# Antibody mutations against a Streptomyces AIG2-like protein

The target is a gamma-glutamylcyclotransferase AIG2-like domain-containing protein from Streptomyces.

Target sequence: MIAPDPPPAAHLPFFVYGTLRPGEPNHGLFLRGRTAREEPGRLPDAVLYDGPGYPYAVEAPGGQVRGELVGALPEAYEDLLADLDRLEEYAPGDPRNLYERVVRDVVRADGSAVRAWVYLAAPRVADRLRASGTPLDGGDWLARR

Starting antibody Fv, with heavy (HC) and light (LC) chains each numbered sequentially: VH: QVQLQESGPGLVKPSETLSLTCTVSGFDWNYYDIHWVRQAPGKGLEWLGVINPSGTPYYNTPFTSRLTISVDTSKNQFSLKLSSVTAADTAVYYCARGGKTINDHWGQGTLVTVSS VL: EIVLTQSPDFQSVTPKEKVTITCRASQSLILNLHWYQQKPDQSPKLLIKHVEDLESGIPSRFSGSGSGTDFTLTINSLEAEDAATYYCQQFEYNYVTFGQGTKLEIK

The predicted pose of the binder on its target:
């Protein structure tokens, strides 16, 4: 039996690309007062789908998803991680997850990369989205109108 | 223990306002939307609307002119007001929680009869 | 707006039979199709979420399947307690639609 890997030793920023982005409903509910910095970022090799009402980032060579890198205050990190897992309804190893929490390289505005937490569409959700969904042009939830 | 409980008067006169409260407990409502659904006697389920944790409501189109859904966060209470009622508004009214997952918990329902 | 049409509206069934109920959506759905059971004088009860995921505590004789616009609830070896009305439900952009219901009665 293989146990899940332990969390990374260092606190990682979160890459947010949907309802947690600045100006979206969940930003104020979950992030206000808990973050030290927020900056633009891009997740390479992914495309964005509307699920509906919530976006899904799905890995796809050559795509990009726009969002923000959000660095938690050190004292808020563990509670925020737990709260975001609850918001996304993620539990390690659960075959019914809609999202999987993974570590990916996210590209900053200056071209540098940083390792960040990302909630990607779980494999069964991604399979359905690839089969019958339409990616959002530009990979930007805020531009979806 | 997740609980939702509807309360309000069981009888409302035509042309008046139906006013209901859903009291919630046993969960952190910041993670969930609260939906209102009704069912006329012998009929199917009819979705009325939803309110998200930020207090923003969304209404089913036929009800947009008559329906108000609101929240009082200090009391863990959600309210429904339906104005200008007629006999067609006689139904069992439910509140139910939802989020990314669908309505996994429902209140017991409360019957509202619209009659002179 | 997405319209859900169930079939049949009503079915008289015998215990131990396999029963299927269909739900057709007016537009393609991804995962936001769910099934509820409602017994007389009770609140609706979630049976199956996201097309095929059995809710905790629901007997394994219930299953869901489908994709696109066509979805099915199956009761494999019906029991007398399964006499109820069944609803499919979808969620899109903060709007919910229910199917009209399928009533199952025991012969």
């Amino acid at each position: 039996m293989i146990a899940p890997d332990p969390p990374p030793a260092a606190h990682l920023p979160f890459f947010v690309y949907g309802t947690l982005r600045p100006g979206e409903p969940n930003h104020g509910l979950f992030l206000r007062g808990r973050t030290a910095r927020e900056e633009p970022g891009r997740l390479p090799d992914a495309v964005l789908y509307d699920g509906p009402g919530y976006p899904y980032a799905v890995e796809a060579p050559g795509g990009q998803v726009r969002g923000e890198l959000v660095g938690a205050l050190p004292e808020a990190y563990e509670d925020l991680l737990a709260d975001l897992d609850r918001l996304e309804e993620y539990a390690p190893g659960d075959p019914r997850n809609l999202y999987e929490r993974v570590v990916r390289d996210v590209v900053r505005a200056d071209g540098s990369a940083v390792r960040a937490w990302v909630y990607l569409a779980a494999p069964r959700v991604a399979d359905r989205l690839r089969a019958s969904g339409t990616p959002l042009d530009g990979g930007d939830w805020l531009a979806r109108r | 223990q997740v609980q939702l409980q509807e309360s309000g008067p069981g009888l409302v006169k035509p042309s008046e306002t139906l006013s209901l409260t859903c009291t919630v407990s046993g969960f952190d409502w910041n993670y969930y939307d609260i939906h209102w659904v009704r069912q006329a006697p012998g009929k199917g389920l009819e979705w009325l609307g939803v309110i998200n944790p930020s207090g923003t409501p969304y209404y089913n189109t036929p009800f947009t002119s008559r329906l108000t859904i609101s929240v009082d966060t200090s009391k863990n209470q959600f309210s429904l007001k339906l104005s200008s009622v007629t006999a067609a508004d006689t139904a069992v009214y439910y509140c139910a929680r939802g989020g990314k997952t669908i309505n996994d918990h429902w209140g017991q329902g409360t019957l509202v009869t619209v009659s002179s | 707006e997405i319209v859900l049409t169930q079939s049949p509206d009503f079915q008289s069934v015998t215990p131990k039979e396999k029963v299927t109920i269909t739900c057709r959506a007016s537009q393609s759905l991804i995962l936001n199709l769910h099934w509820y059971q409602q017994k007389p004088d009770q609140s609706p009860k979630l049976l199956i979420k996201h097309v095929e995921d059995l809710e905790s505590g629901i007997p394994s004789r219930f299953s869901g399947s489908g994709s696109g616009t066509d979805f099915t609830l199956t009761i494999n070896s019906l029991e007398a307690e399964d006499a109820a009305t069944y609803y499919c439900q979808q969620f899109e952009y903060n709007y919910v639609t229910f199917g009209q219901g399928t009533k199952l009665e025991i012969k």

All structures and binding outcomes here are computational predictions, and none has been measured.

## Round 1: LC L31Y/Y93Q

LC Leu31 rests against target Val125 and Arg128, while LC Tyr93 grazes target Gly53. Predicted binding by the L31Y/Y93Q variant resembles that of the starting design, which remains the template. LC Tyr31 adds target Leu98 and Arg124 and hydrogen-bonds to Arg128, and LC Gln93 reaches target Thr19 and Pro25. Broader contact need not bring an advantage.

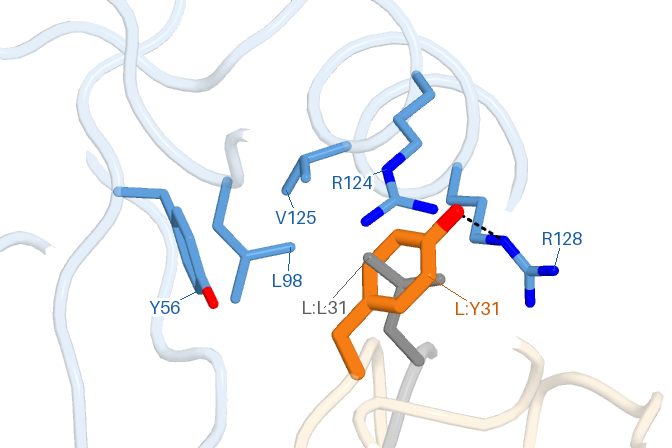
LC L31Y, old side chain gray and new orange, with target Leu98, Arg124, Val125 and Arg128 in blue. Dashes in these pictures mark polar contacts in a single prediction; a bond that most other predictions lack is treated as absent in the text.

## Round 2: HC G99M and LC N32M

HC Gly99 has no consistent target contact, and LC Asn32 brushes target Gly51 and Pro52. Two methionines yield a binder predicted to grip far less firmly than the template, and both are dropped. HC Met99 meets target Glu89, while LC Met32 skims target Gly51 and Tyr56. One or both positions may lack room for a long side chain.

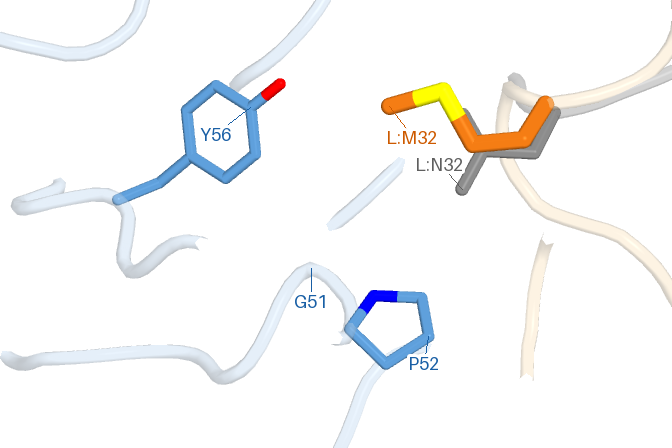
LC N32M with target Gly51, Pro52 and Tyr56.

## Round 3: LC E52Q/Y93I

LC Glu52 lightly contacts target Arg124 and Arg128, as LC Tyr93 does target Gly53. Against the template, E52Q/Y93I is predicted to leave a poorer binder and is discarded. LC Gln52 hydrogen-bonds to Arg128, LC Ile93 still grazes Gly53, and LC Asp53 loses target Arg96. Removing negative charge near arginines may hurt, as may losing the aromatic ring.

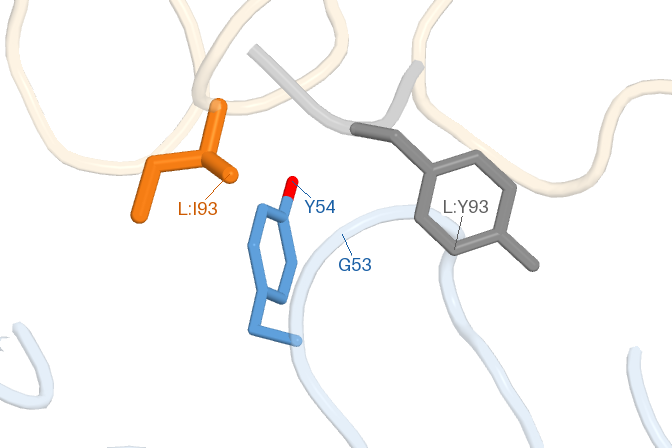
LC Y93I with target Gly53 and Tyr54, the old binder overlaid on the new pose.

## Round 4: HC N30K/Y31F

HC Asn30 skims target Leu29 and Phe30. HC Tyr31 lies against target Phe30, Asp83, Arg86 and Leu87, hydrogen-bonding to Asp83. With N30K/Y31F included, the binder is expected to outbind the template, and it becomes the new one.

HC Phe31 keeps the same helical neighbors without the hydrogen bond. HC Lys30 contacts target Phe30 and forms a salt bridge with Asp83, despite the like charge of nearby target Arg34. LC Asn32 also settles against target Pro52. Pairing Asp83 with a charge while retaining a nonpolar ring plausibly helps, though neither mutation is tested alone.

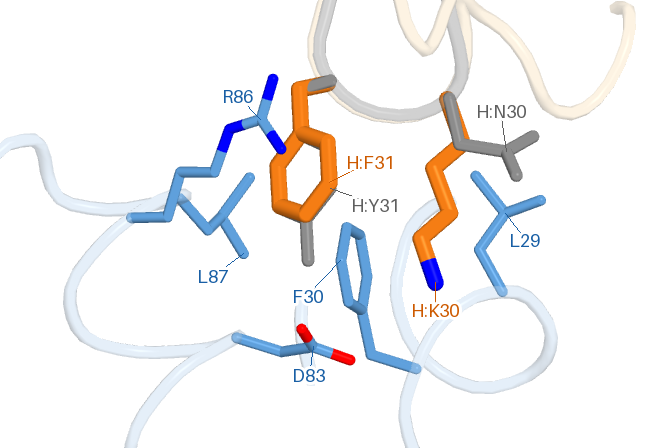
HC N30K/Y31F with target Leu29, Phe30, Asp83, Arg86 and Leu87.

## Round 5: HC K100R and LC D53G

HC Lys100 contacts target Tyr54, Leu98 and Tyr99 and forms a salt bridge with Glu88. LC Asp53 touches target Arg96 and pairs with Arg124. With arginine and glycine substituted, predicted binding is essentially unaffected, so the template stands. HC Arg100 keeps its salt bridge, adds target Glu89 and hydrogen-bonds to Tyr99. LC Gly53 loses the Arg124 bridge, but neighboring LC residues gain hydrogen bonds to Arg96 and Arg124, perhaps compensating.

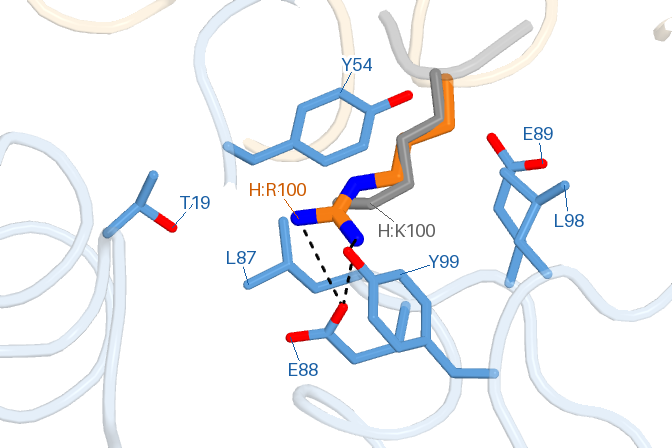
HC K100R with target Tyr54, Glu88, Glu89, Leu98 and Tyr99.

## Round 6: LC H50L

LC His50 sits against target Leu98. In the H50L variant, the modelled interaction is preserved, and the template stays. Leucine covers the same residue, suggesting that this contact does not require histidine's polar ring.

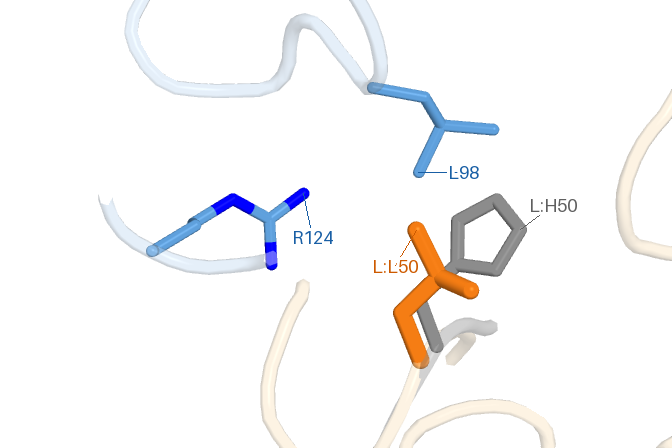
LC H50L with target Leu98 and Arg124.

## Round 7: HC F31H

HC Phe31 nestles among target Phe30, Asp83, Arg86 and Leu87. Predicted binding by the F31H variant trails that of the template, so phenylalanine stays. Histidine hydrogen-bonds to Asp83 and Arg86 but gives up Phe30 and Leu87, and HC Lys30 also loses target Phe30. Nonpolar coverage of this patch appears to be worth more than added hydrogen bonds, which must compete with water.

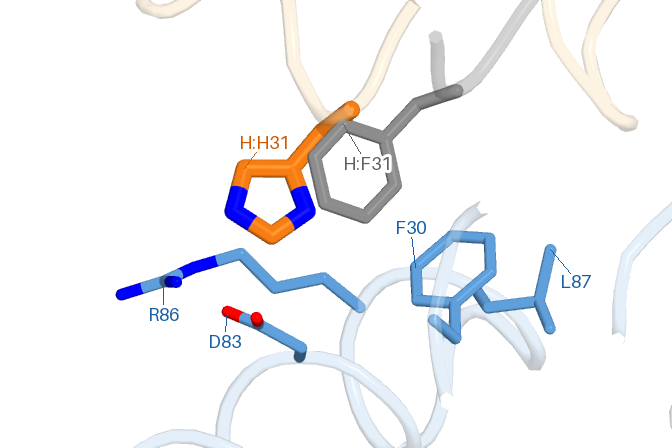
HC F31H with target Phe30, Asp83, Arg86 and Leu87.

## Round 8: LC L29Q

LC Leu29 makes no lasting contact with the target. L29Q yields a binder predicted to grip about as firmly as the template, and is not kept. Glutamine also stays clear of the target, which probably explains the indifference.

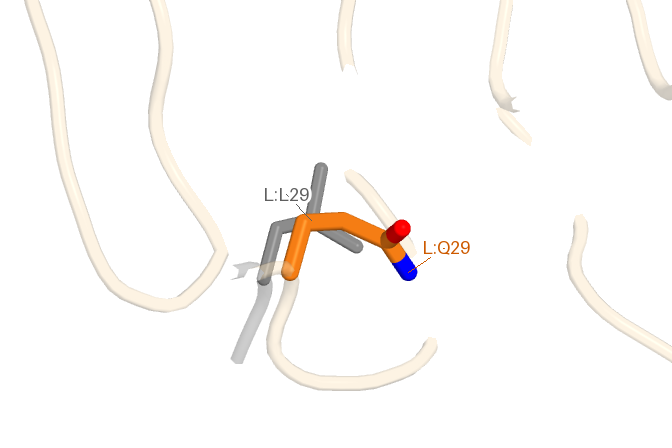
LC L29Q, with no target residue near enough to draw.

## Round 9: LC L54E

LC Leu54 only brushes target Arg96. Against the template, L54E is predicted to leave binding much the same, and is set aside. LC Glu54 hydrogen-bonds to Arg96 through its backbone, so the new charge seems to go unused.

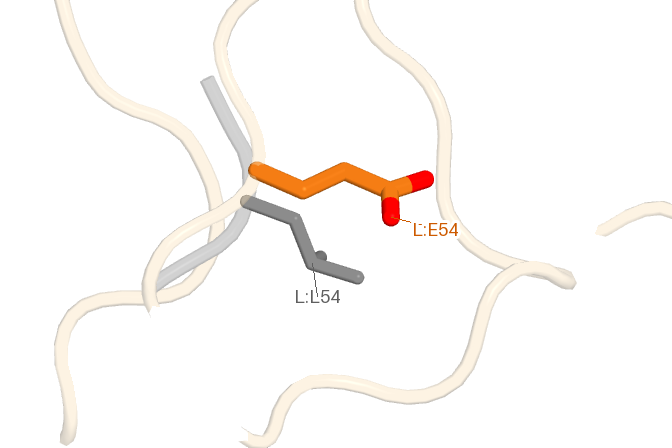
LC L54E, with no target residue within drawing range.

## Round 10: HC K100R and LC D53N

HC Lys100 and LC Asp53 form salt bridges with target Glu88 and Arg124, respectively. With K100R and D53N included, the binder is expected to track the template closely, and neither is adopted. HC Arg100 retains Glu88 and gains backbone-mediated hydrogen bonds with target Leu87 and Glu89. LC Asn53 still touches target Arg96 but lacks the salt bridge. Gains and losses may cancel, or both may be small.

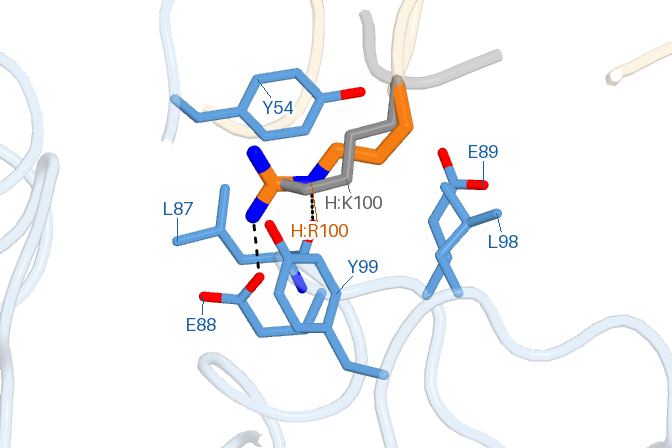
HC K100R with target Tyr54, Leu87, Glu88, Glu89 and Leu98.

## Round 11: HC P53L/I102Y

HC Pro53 leans on target Leu29, while HC Ile102 has no regular target partner. With P53L/I102Y, predicted binding improves, and this variant becomes the template. HC Leu53 keeps the Leu29 contact, and HC Tyr102 lies against target Glu89 and hydrogen-bonds to it. Tyrosine's reach and hydroxyl offer a plausible reason, but the two mutations share the credit.

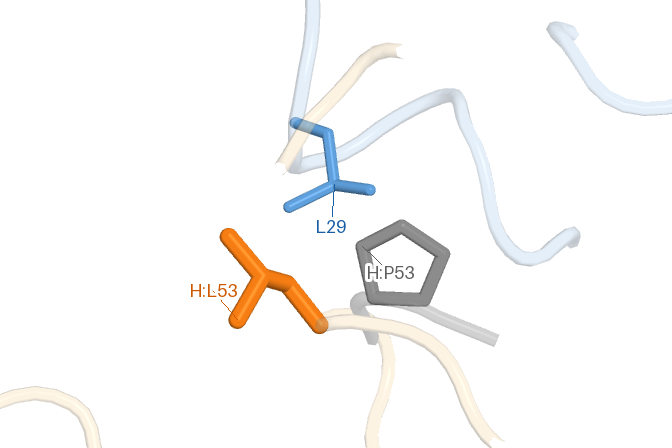
HC P53L with target Leu29.

## Round 12: HC N103I

HC Asn103 does not consistently touch the target. In the N103I variant, the computed interaction holds steady, leaving the template unchanged. Isoleucine finds no partner either, and new contacts elsewhere with target Gly53 and Tyr54 bring no evident net benefit.

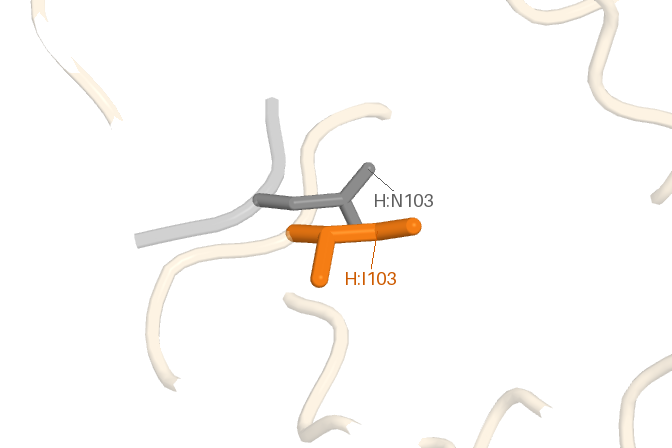
HC N103I, with no target residue close enough to show.

## Round 13: HC L53Q and LC D53S

HC Leu53 touches target Leu29, and LC Asp53 contacts target Arg96 and pairs with Arg124. Predicted binding by the double variant resembles that of the template, which is retained. HC Gln53 still meets Leu29, so leucine may not be essential there. LC Ser53 hydrogen-bonds to Arg124, while LC Glu52 gains a salt bridge with target Arg128, possibly offsetting the lost one.

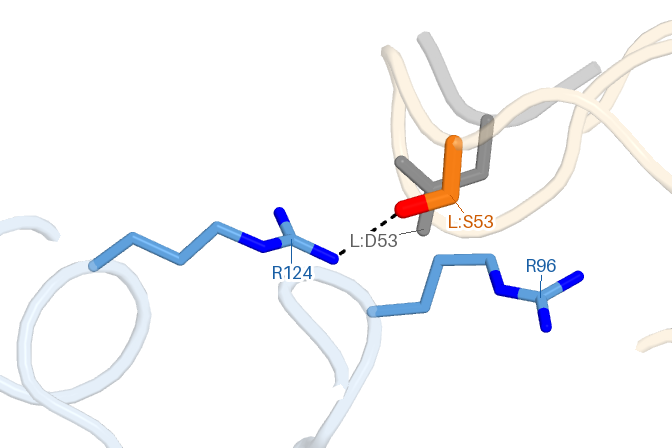
LC D53S with target Arg96 and Arg124.

## Round 14: LC F91K

LC Phe91 rests on target Pro52. F91K yields a binder predicted to grip more firmly than the template, which it replaces. The lysine itself hardly reaches Pro52, so its direct contacts do not explain the gain. The effect may be indirect: LC Asn32 closes on Pro52, LC Glu52 forms a salt bridge with target Arg128, and HC Lys100 hydrogen-bonds to the target Leu87 backbone.

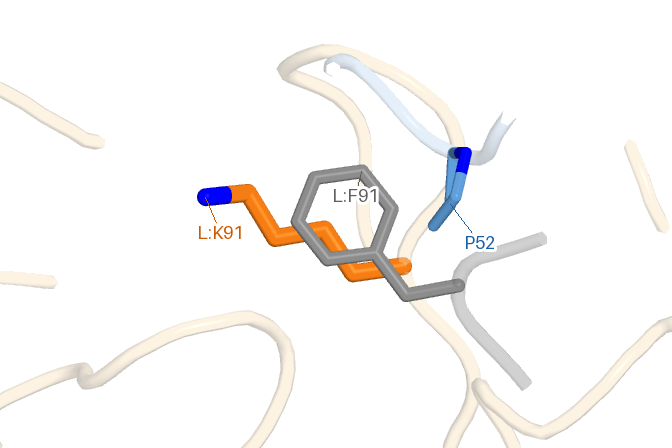
LC F91K with target Pro52.

## Round 15: LC E92Q

LC Glu92 lies against target Pro52. Against the template, E92Q is predicted to leave an essentially unchanged binder, and is not kept. Glutamine maintains the contact, suggesting that charge matters little here.

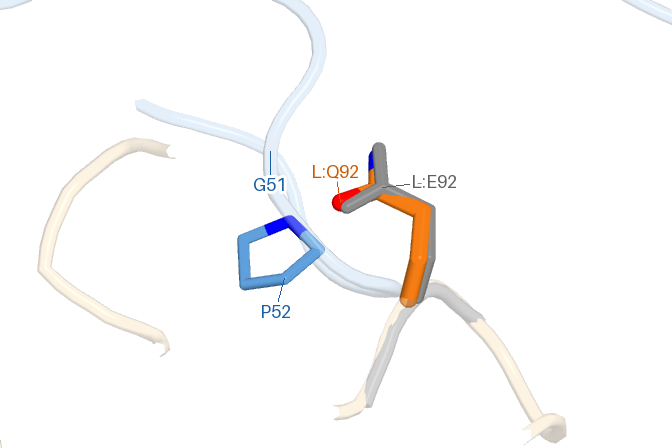
LC E92Q with target Gly51 and Pro52.

## HC N30K/Y31F/P53L/I102Y with LC F91K

This combination is the best of the series and is predicted to bind far better than the starting design.

Final sequence: VH: QVQLQESGPGLVKPSETLSLTCTVSGFDWKFYDIHWVRQAPGKGLEWLGVINLSGTPYYNTPFTSRLTISVDTSKNQFSLKLSSVTAADTAVYYCARGGKTYNDHWGQGTLVTVSS VL: EIVLTQSPDFQSVTPKEKVTITCRASQSLILNLHWYQQKPDQSPKLLIKHVEDLESGIPSRFSGSGSGTDFTLTINSLEAEDAATYYCQQKEYNYVTFGQGTKLEIK

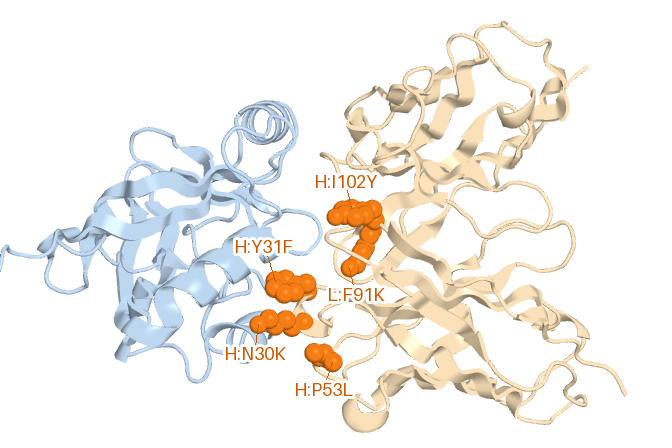
The final complex, target pale blue and binder pale orange, with side chains that differ from the start as orange spheres.

## What the target wants

On the heavy chain, the predictions favor a nonpolar aromatic ring at position 31, covering target Phe30 and Leu87, beside a positive residue at 30 that pairs with target Asp83. HC 100 carries a long positive side chain to target Glu88, with no clear advantage for arginine over lysine. Tyrosine at HC 102, reaching target Glu89, is favored together with a side chain at HC 53 that covers target Leu29.

On the light chain, the favored design sets nonpolar Ile30 and Leu31 against the target helix bearing Arg124 and Arg128, and acidic residues at LC 52 and 53 near those arginines, although the charge at 53 appears replaceable. LC Tyr93 spans target Asp50, Pro52, Gly53 and Trp141. Lysine is preferred to phenylalanine at LC 91, probably for indirect reasons.

The predictions disfavor histidine at HC 31, paired methionines at HC 99 and LC 32, and LC E52Q/Y93I. Extra hydrogen bonds alone are a poor guide to predicted affinity, especially when they come at the expense of nonpolar contact.